# Designing a nanobody against a helical face of YtxJ

The binder covers one face of a helix near the N-terminus of YtxJ, a bacterial bacillithiol system redox-active protein, and reaches a neighbouring helix and loop. The surface mixes hydrophobic side chains with glutamates and a central histidine. All structures and outcomes here are computed, and none has been checked by experiment.

Target: MNKLQSVEDLAEALHESIERPILLFKHSLTCPISTRALNELQSYLEHADSRISYKLITVQTARGVSDEAASKLRLTHQSPQAILVRNGREVWSASHFDITASALAEAIRRAVG

Starting nanobody: QVQLQESGGGLVQAGGSLRLSCAASGSPGVLDSVGWYRQAPGKQREFVAISVNTITIYAGSVKGRFTISRDNAKNTVYLQMNSLEPEDTAVYYCNVYKGKTKYWGQGTQVTVSA

A model of the two together, with the target as the first chain:
């Protein structure tokens, strides 16, 4: 899972989203709910679909990236937040306790199917 | 197969403006994603600007001075460069996606004199 540490990294991820869907995951280092959601994502990644790319935005170290993603995708910022992007547009998102391995698997299956 | 040709580069004094063009051929139609990158001597290629559908993102060093746009009827992408600085001196490359393939142009030289 690639970390997005700059606005340039985000731009390249959105550029790539024409080729393959991108999952953006916003993580807060100090939030227990975000840690639980990250564990759900890690569980899913054990059998990750290789047809999409997985990107991490750590809010504390990449706040500019997190803000830019919210602005450009026109989504209210949440942390944790999972955002599935295709063709530069959000096609699915979930936040907080809605981020589960099964929800991720279902959303990803629909995006590649 | 998409082929890209950049044009519009040249020598300009600091504070001046240039408009680069990137024309696509071989597969006319709507460009889905378009980017501009640049490479200065002795440096790695760096991001300048990208347009993905209606989203535009600019590198911090060019934000407010450069504008990416496209004319789908002409199958052409533009980079308007205003308030040019000597640090903008580089070979500028455009790229596009068509389907799942990324295509690059050959580059056009921009030289900004003090």
């Amino acid at each position: 899972m690639n970390k997005l540490q700059s606005v340039e990294d985000l731009a390249e991820a959105l550029h790539e989203s024409i080729e393959r869907p991108i999952l953006l995951f916003k993580h807060s280092l100090t939030c227990p709910i975000s840690t639980r959601a990250l564990n759900e994502l890690q569980s899913y990644l054990e059998h990750a679909d290789s047809r999409i790319s997985y990107k991490l935005i750590t809010v504390q170290t990449a706040r500019g990236v997190s803000d830019e993603a919210a602005s450009k995708l026109r989504l209210t910022h949440q942390s944790p937040q999972a955002i599935l992007v295709r063709n530069g547009r959000e096609v699915w998102s979930a936040s907080h306790f809605d981020i589960t391995a099964s929800a991720l698997a279902e959303a990803i299956r629909r995006a590649v199917g | 197969q998409v082929q890209l040709q950049e044009s519009g580069g040249g020598l300009v004094q600091a504070g001046g403006s240039l408009r680069l063009s990137c024309a696509a051929s071989g597969s006319p139609g709507v460009l889905d994603s378009v980017g501009w990158y640049r490479q200065a001597p002795g440096k790695q290629r760096e991001f300048v600007a990208i347009s993905v559908n209606t989203i535009t993102i600019y590198a911090g060093s060019v934000k407010g001075r450069f504008t990416i746009s496209r004319d789908n009827a002409k199958n052409t992408v533009y980079l308007q460069m205003n308030s040019l600085e000597p640090e903008d001196t580089a070979v500028y490359y455009c790229n596009v996606y068509k389907g799942k393939t990324k295509y690059w142009g050959q580059g056009t030289q921009v030289t900004v004199s003090a």

Numbering is sequential along each chain, with no antibody scheme applied. Every swap is in the binder, and each mutant is built on and compared with the template, the best design so far.

## Along the main helix

The first mutant swaps I to L at position 50 and V to Q at 52 in CDR2, plus Y to W at 97 in CDR3. I50 rests on target A11 and H15, V52 on L14, and Y97 on H15 and E16. It scores far below the template, with no reliable pose. Polar glutamine may suit L14 poorly, but the swaps cannot be separated.

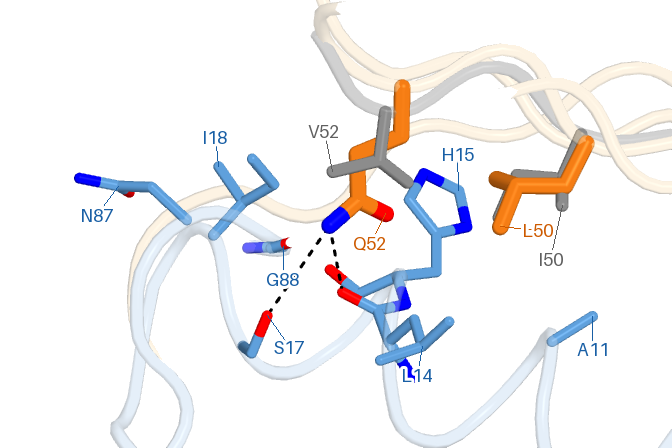
V to Q at 52 and I to L at 50 near target A11, L14 and H15, with old side chains gray, new ones orange and target residues blue. These views use one predicted model apiece and draw its polar contacts as dashes; the text counts only contacts that most of the models share.

Next come I to V at 57 in CDR2, which touches target A11 and K72, and Y to F at 97, beside H15 and E16. Predicted affinity falls. V57 keeps its partners, F97 trades E16 for E19, and binder N95 loses its hydrogen bond to H15. Trimming either side chain may loosen the fit.

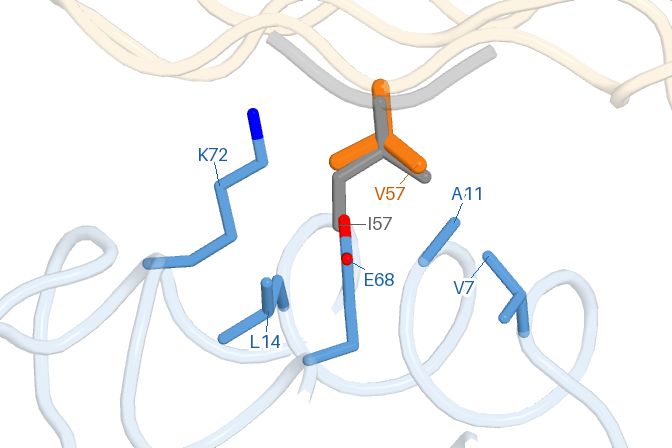
I to V at 57, with target V7, A11 and K72.

D to E at 32 lengthens a CDR1 residue lying on target I18, while Y to W at 97 enlarges the ring against H15 and E16. The modelled interaction gets much stronger, making this the template. E32 now also reaches H15, despite nearing the like-charged E19, and W97 covers E12 and H15. Binder Y37 shifts its hydrogen bond from E12 to E8. Better enclosure of the histidine may explain the gain, though W97 did not rescue the first mutant.

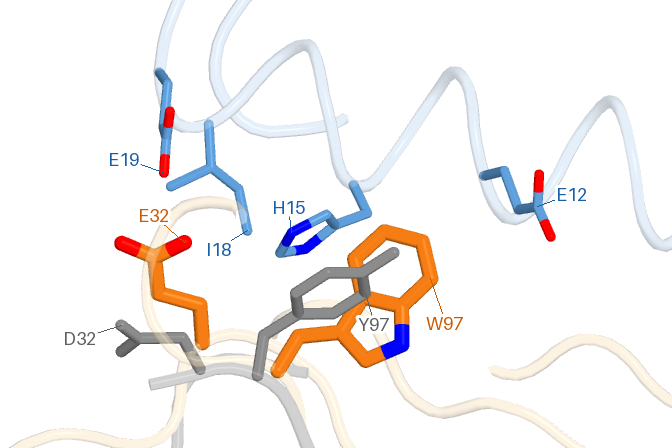
Y to W at 97 and D to E at 32, overlaid near target E12, H15, I18 and E19.

I to F at 50, now touching only target A11, comes with K to L at 100, a CDR3 residue without a steady partner. The pair is predicted to improve binding and is carried forward. F50 adds H15 and L100 meets E19, although binder V52 leaves L14 and H15. The added nonpolar contact probably outweighs that loss.

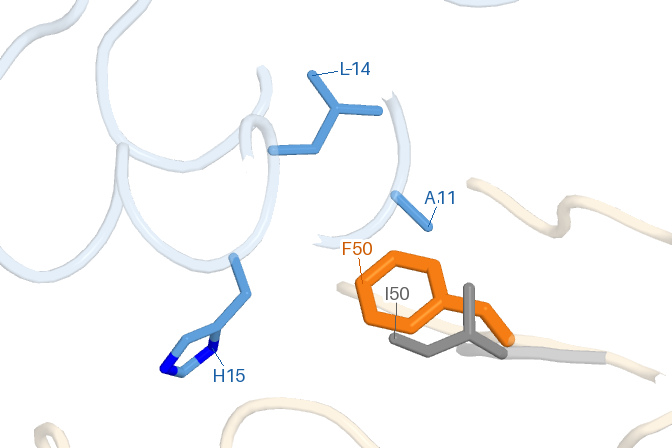
I to F at 50, with target A11, L14 and H15.

The following mutant has E to N at 32, which touches target H15 and I18 near E19, and F to I at 50, over A11 and H15. It scores about level, so the template stays. N32 keeps only I18 and I50 only A11, but binder V52 regains L14 and H15. These changes may cancel, suggesting that neither E32 nor F50 is essential.

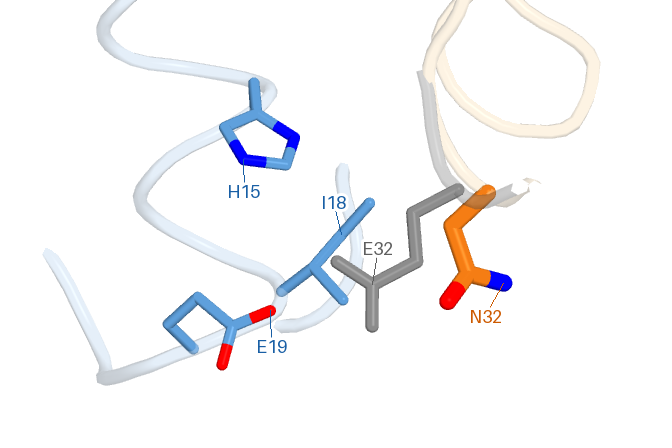
E to N at 32, with target H15, I18 and E19.

## H15 and the patch between L14 and K72

S to Y at 33 replaces CDR1's hydrogen bond donor or acceptor at target H15, and I to D at 55 changes a CDR2 residue lying against L14 and K72. Predicted affinity falls sharply, and no dependable pose emerges. Tyrosine may crowd the histidine, while aspartate puts charge beside a leucine.

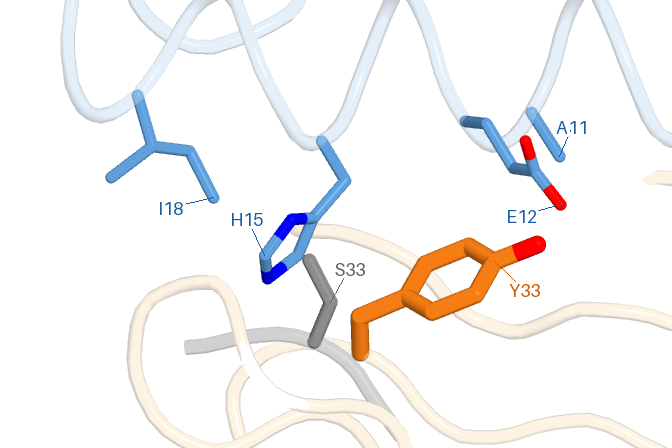
S to Y at 33, with target E12, H15 and I18.

Another mutant combines F to V at 50 (on target A11 and H15), I to E at 55 (on L14 and K72) and G to N at 99 (in CDR3, its backbone hydrogen-bonded to H15). The modelled interaction gets much weaker. V50 keeps its partners, E55 forms a salt bridge with target R74 but abandons L14, and the backbone bond at 99 moves to E19. The new ion pair apparently cannot cover the losses.

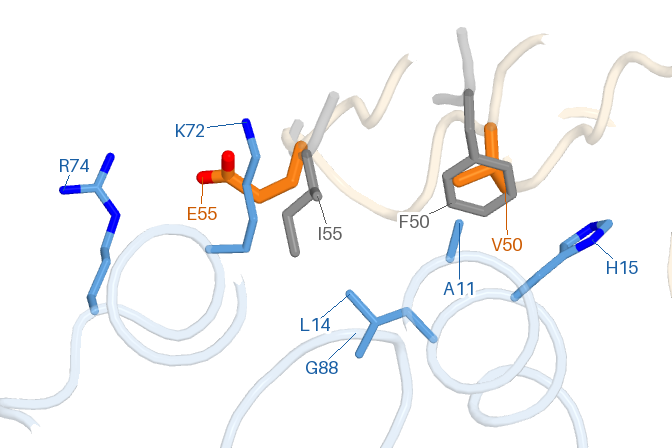
I to E at 55 and F to V at 50, with target A11, L14, K72 and R74.

Now take I to S at 55, W to T at 97 and G to A at 99. The originals meet target L14 and K72, H15, and H15 again, respectively. This is expected to hurt badly, and the binder finds no settled position. Shrinking two large side chains probably strips away too much nonpolar surface.

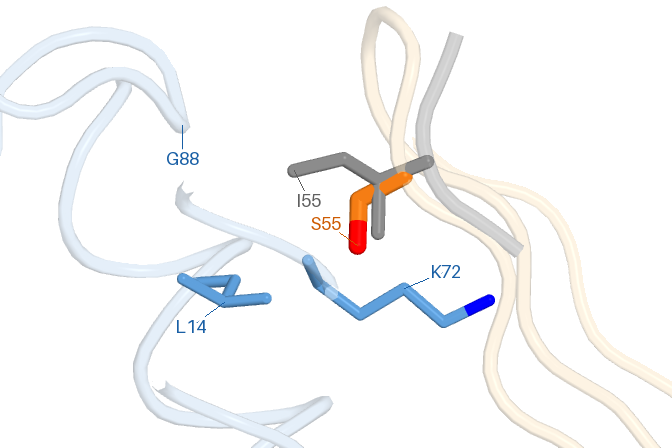
I to S at 55, overlaid on the template pose near target L14, K72 and G88.

## CDR2 and the contacts near I18

Three CDR2 swaps follow: F to I at 50, N to L at 53 and Y to F at 58. F50 lies on target A11 and H15, N53 hydrogen-bonds to the backbone of N87, and Y58 grazes V7. The mutant scores above the template and replaces it. L53 nestles against I18 and N87, I50 keeps A11, and F58 stays peripheral. Binder V52 recovers L14 and H15, and I57 gains E68. Leucine beside I18 is a plausible source of the gain, though it is not isolated.

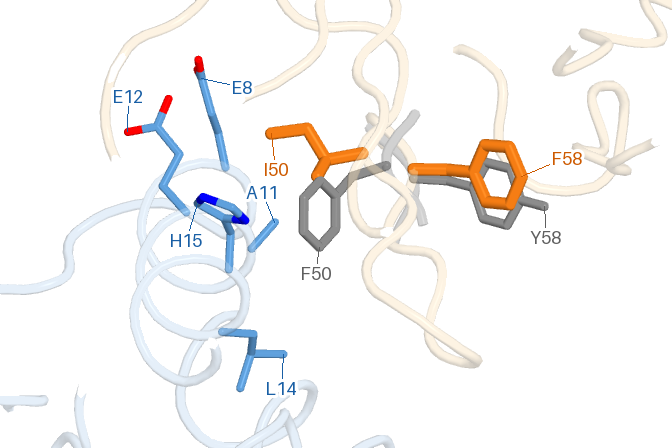
F to I at 50 and Y to F at 58, with target E8, A11, L14 and H15.

E to N at 32, now only brushing target I18, is paired with W to R at 97, on H15. The swaps are predicted to impair binding severely. R97 keeps H15 and forms a salt bridge with E12, but binder L100 loses E16 and E19, and V52 loses I18. Since N32 was tolerated earlier, the missing tryptophan ring is the likelier cause.

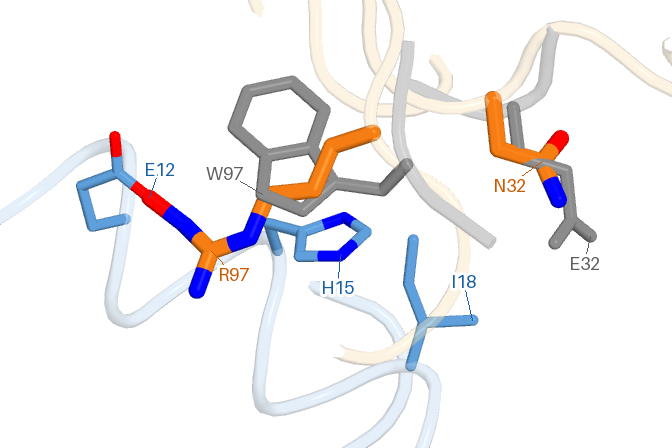
W to R at 97 and E to N at 32, with target E12, H15 and I18.

With I to V at 50, on target A11, and I to P at 55, on L14 and K72, predicted affinity drops steeply. V50 still reaches A11, but P55 leaves L14 and only skims K72 and G88. Proline probably lacks the reach and may distort the loop.

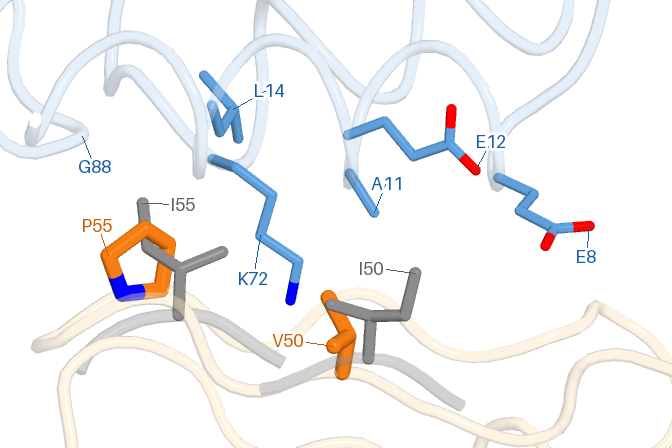
I to P at 55 and I to V at 50, with target A11, L14, K72 and G88.

I to F at 55 puts a ring where isoleucine meets target L14 and K72, and W to S at 97 removes the ring on H15. The mutant scores far below the template and has no trustworthy pose. Losing tryptophan could explain this alone, so phenylalanine's effect remains unclear.

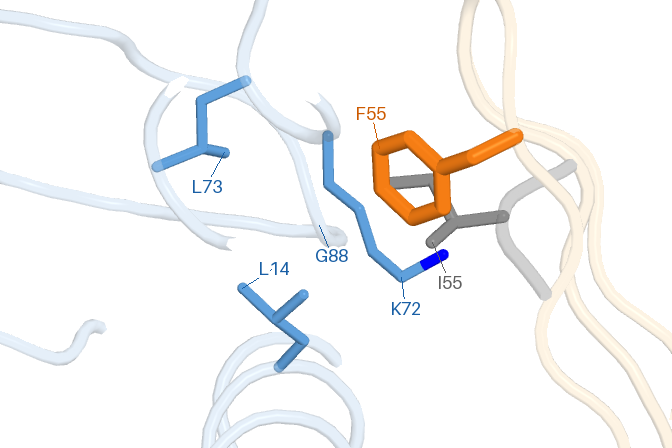
I to F at 55, with target L14, K72 and G88.

S to A at 33 removes the hydroxyl bonded to target H15, while F to Y at 58 restores one at the fringe near V7. The modelled interaction gets far weaker. A33 touches H15 without the hydrogen bond, and binder V52 and L100 lose contacts. Earlier templates carried Y58, so the serine hydroxyl probably matters more.

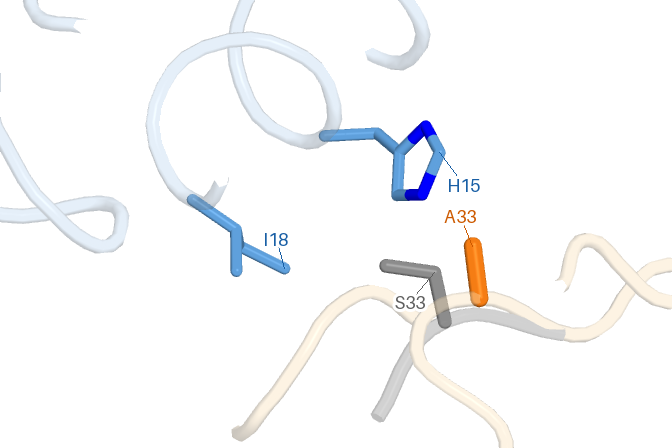
S to A at 33, with target H15 and I18.

## Around A11 and the ends of the helix

Here the swaps are I to T at 50 (on target A11), F to L at 58 (just reaching V7) and L to I at 100 (on E16 and E19). They are expected to hurt. T50 and L58 keep their partners, but I100 has no lasting contact. Its branching near the backbone may limit its reach, and threonine makes the A11 contact more polar.

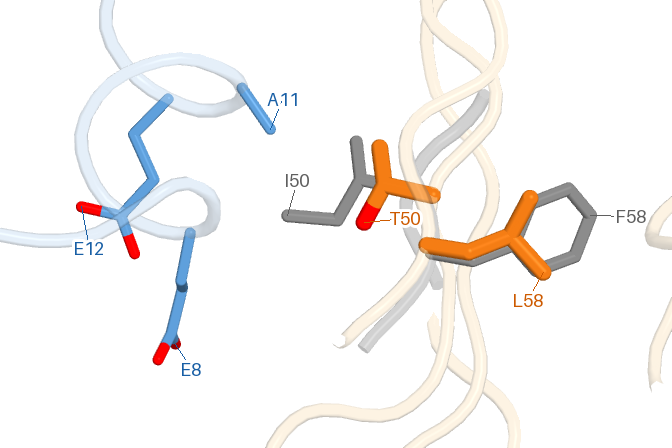
I to T at 50 and F to L at 58, with target E8, A11 and E12.

The next mutant carries I to W at 50, V to A at 52 and I to T at 57. I50 touches target A11; V52 covers L14, H15 and I18; and I57 spans V7, L10, A11, E68 and K72. Predicted affinity plunges, leaving no credible pose. Tryptophan may be too bulky, while the smaller residues may leave hydrophobic gaps.

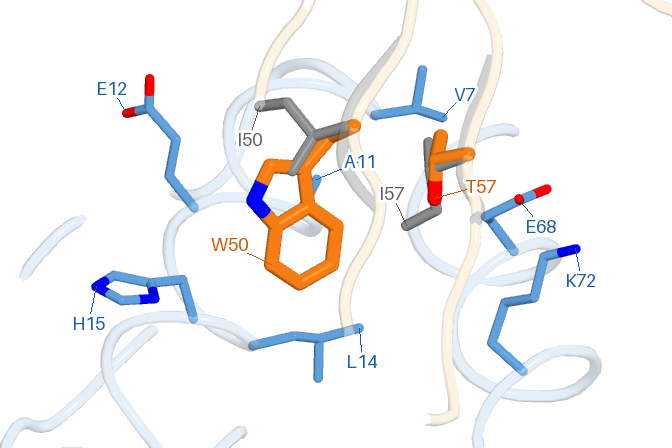
I to T at 57 and I to W at 50, overlaid on the template pose near target V7, A11, H15 and K72.

T to W at 56 changes a CDR2 residue whose backbone hydrogen-bonds to target K72, and I to F at 57 enlarges its neighbour between the helices. This is predicted to impair binding. The backbone bond survives and F57 trades E68 for L14, while binder I55 loses L14. The ring may be displacing a useful contact.

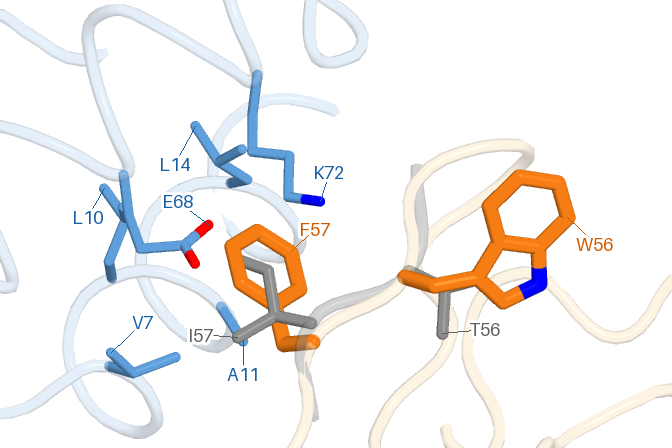
I to F at 57 and T to W at 56, with target V7, L10, L14, E68 and K72.

L to T at 53 (on target I18 and N87) joins F to L at 58 (grazing V7) and L to M at 100 (on E16 and E19). The mutant scores below the template. T53 keeps I18 but loses N87, while L58 and M100 retain their partners. Shorter reach at 53 may contribute, though the contacts do not settle it.

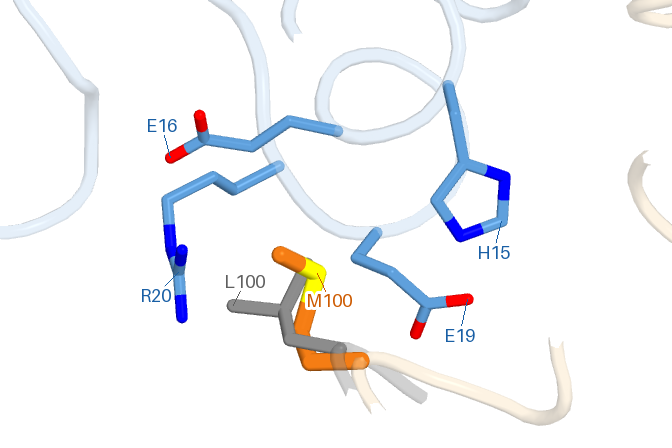
L to M at 100, with target H15, E16 and E19.

## What this surface wants

The best design scores far above the start. It keeps D to E at 32, N to L at 53, Y to F at 58, Y to W at 97 and K to L at 100.

Final nanobody: QVQLQESGGGLVQAGGSLRLSCAASGSPGVLESVGWYRQAPGKQREFVAISVLTITIFAGSVKGRFTISRDNAKNTVYLQMNSLEPEDTAVYYCNVWKGLTKYWGQGTQVTVSA

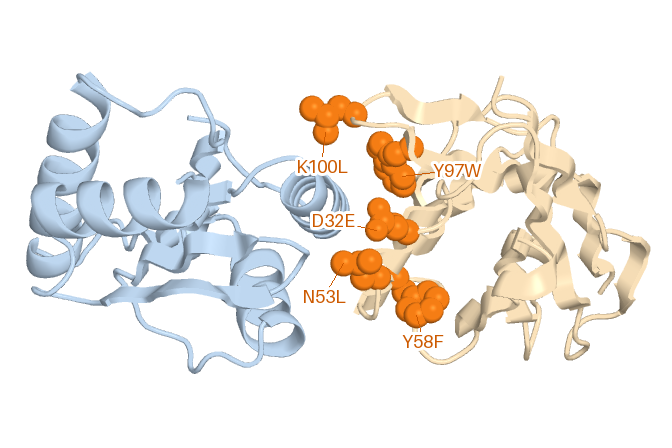
The final complex, with the target pale blue, the binder pale orange and side chains that differ from the start as orange spheres.

The predictions favor surrounding target H15 with a small hydroxyl at binder position 33, tryptophan at 97 and the backbone of G99. They also favor medium aliphatic side chains in CDR2: V52, L53, I55 and I57 cover the hydrophobic strip from target V7 to I18. Position 50 accepts isoleucine or phenylalanine over A11, position 32 appears flexible, and leucine suits 100.

Polar contacts complete the modelled interface: binder Y37 with target E8, K102 with E12, K63 with E68, and the T56 backbone with K72.

The predictions argue against losing the serine at 33, replacing the ring at 97, or putting polar residues or proline at 55, even where a salt bridge results. Every mutant changed several positions, so these individual preferences remain inferences.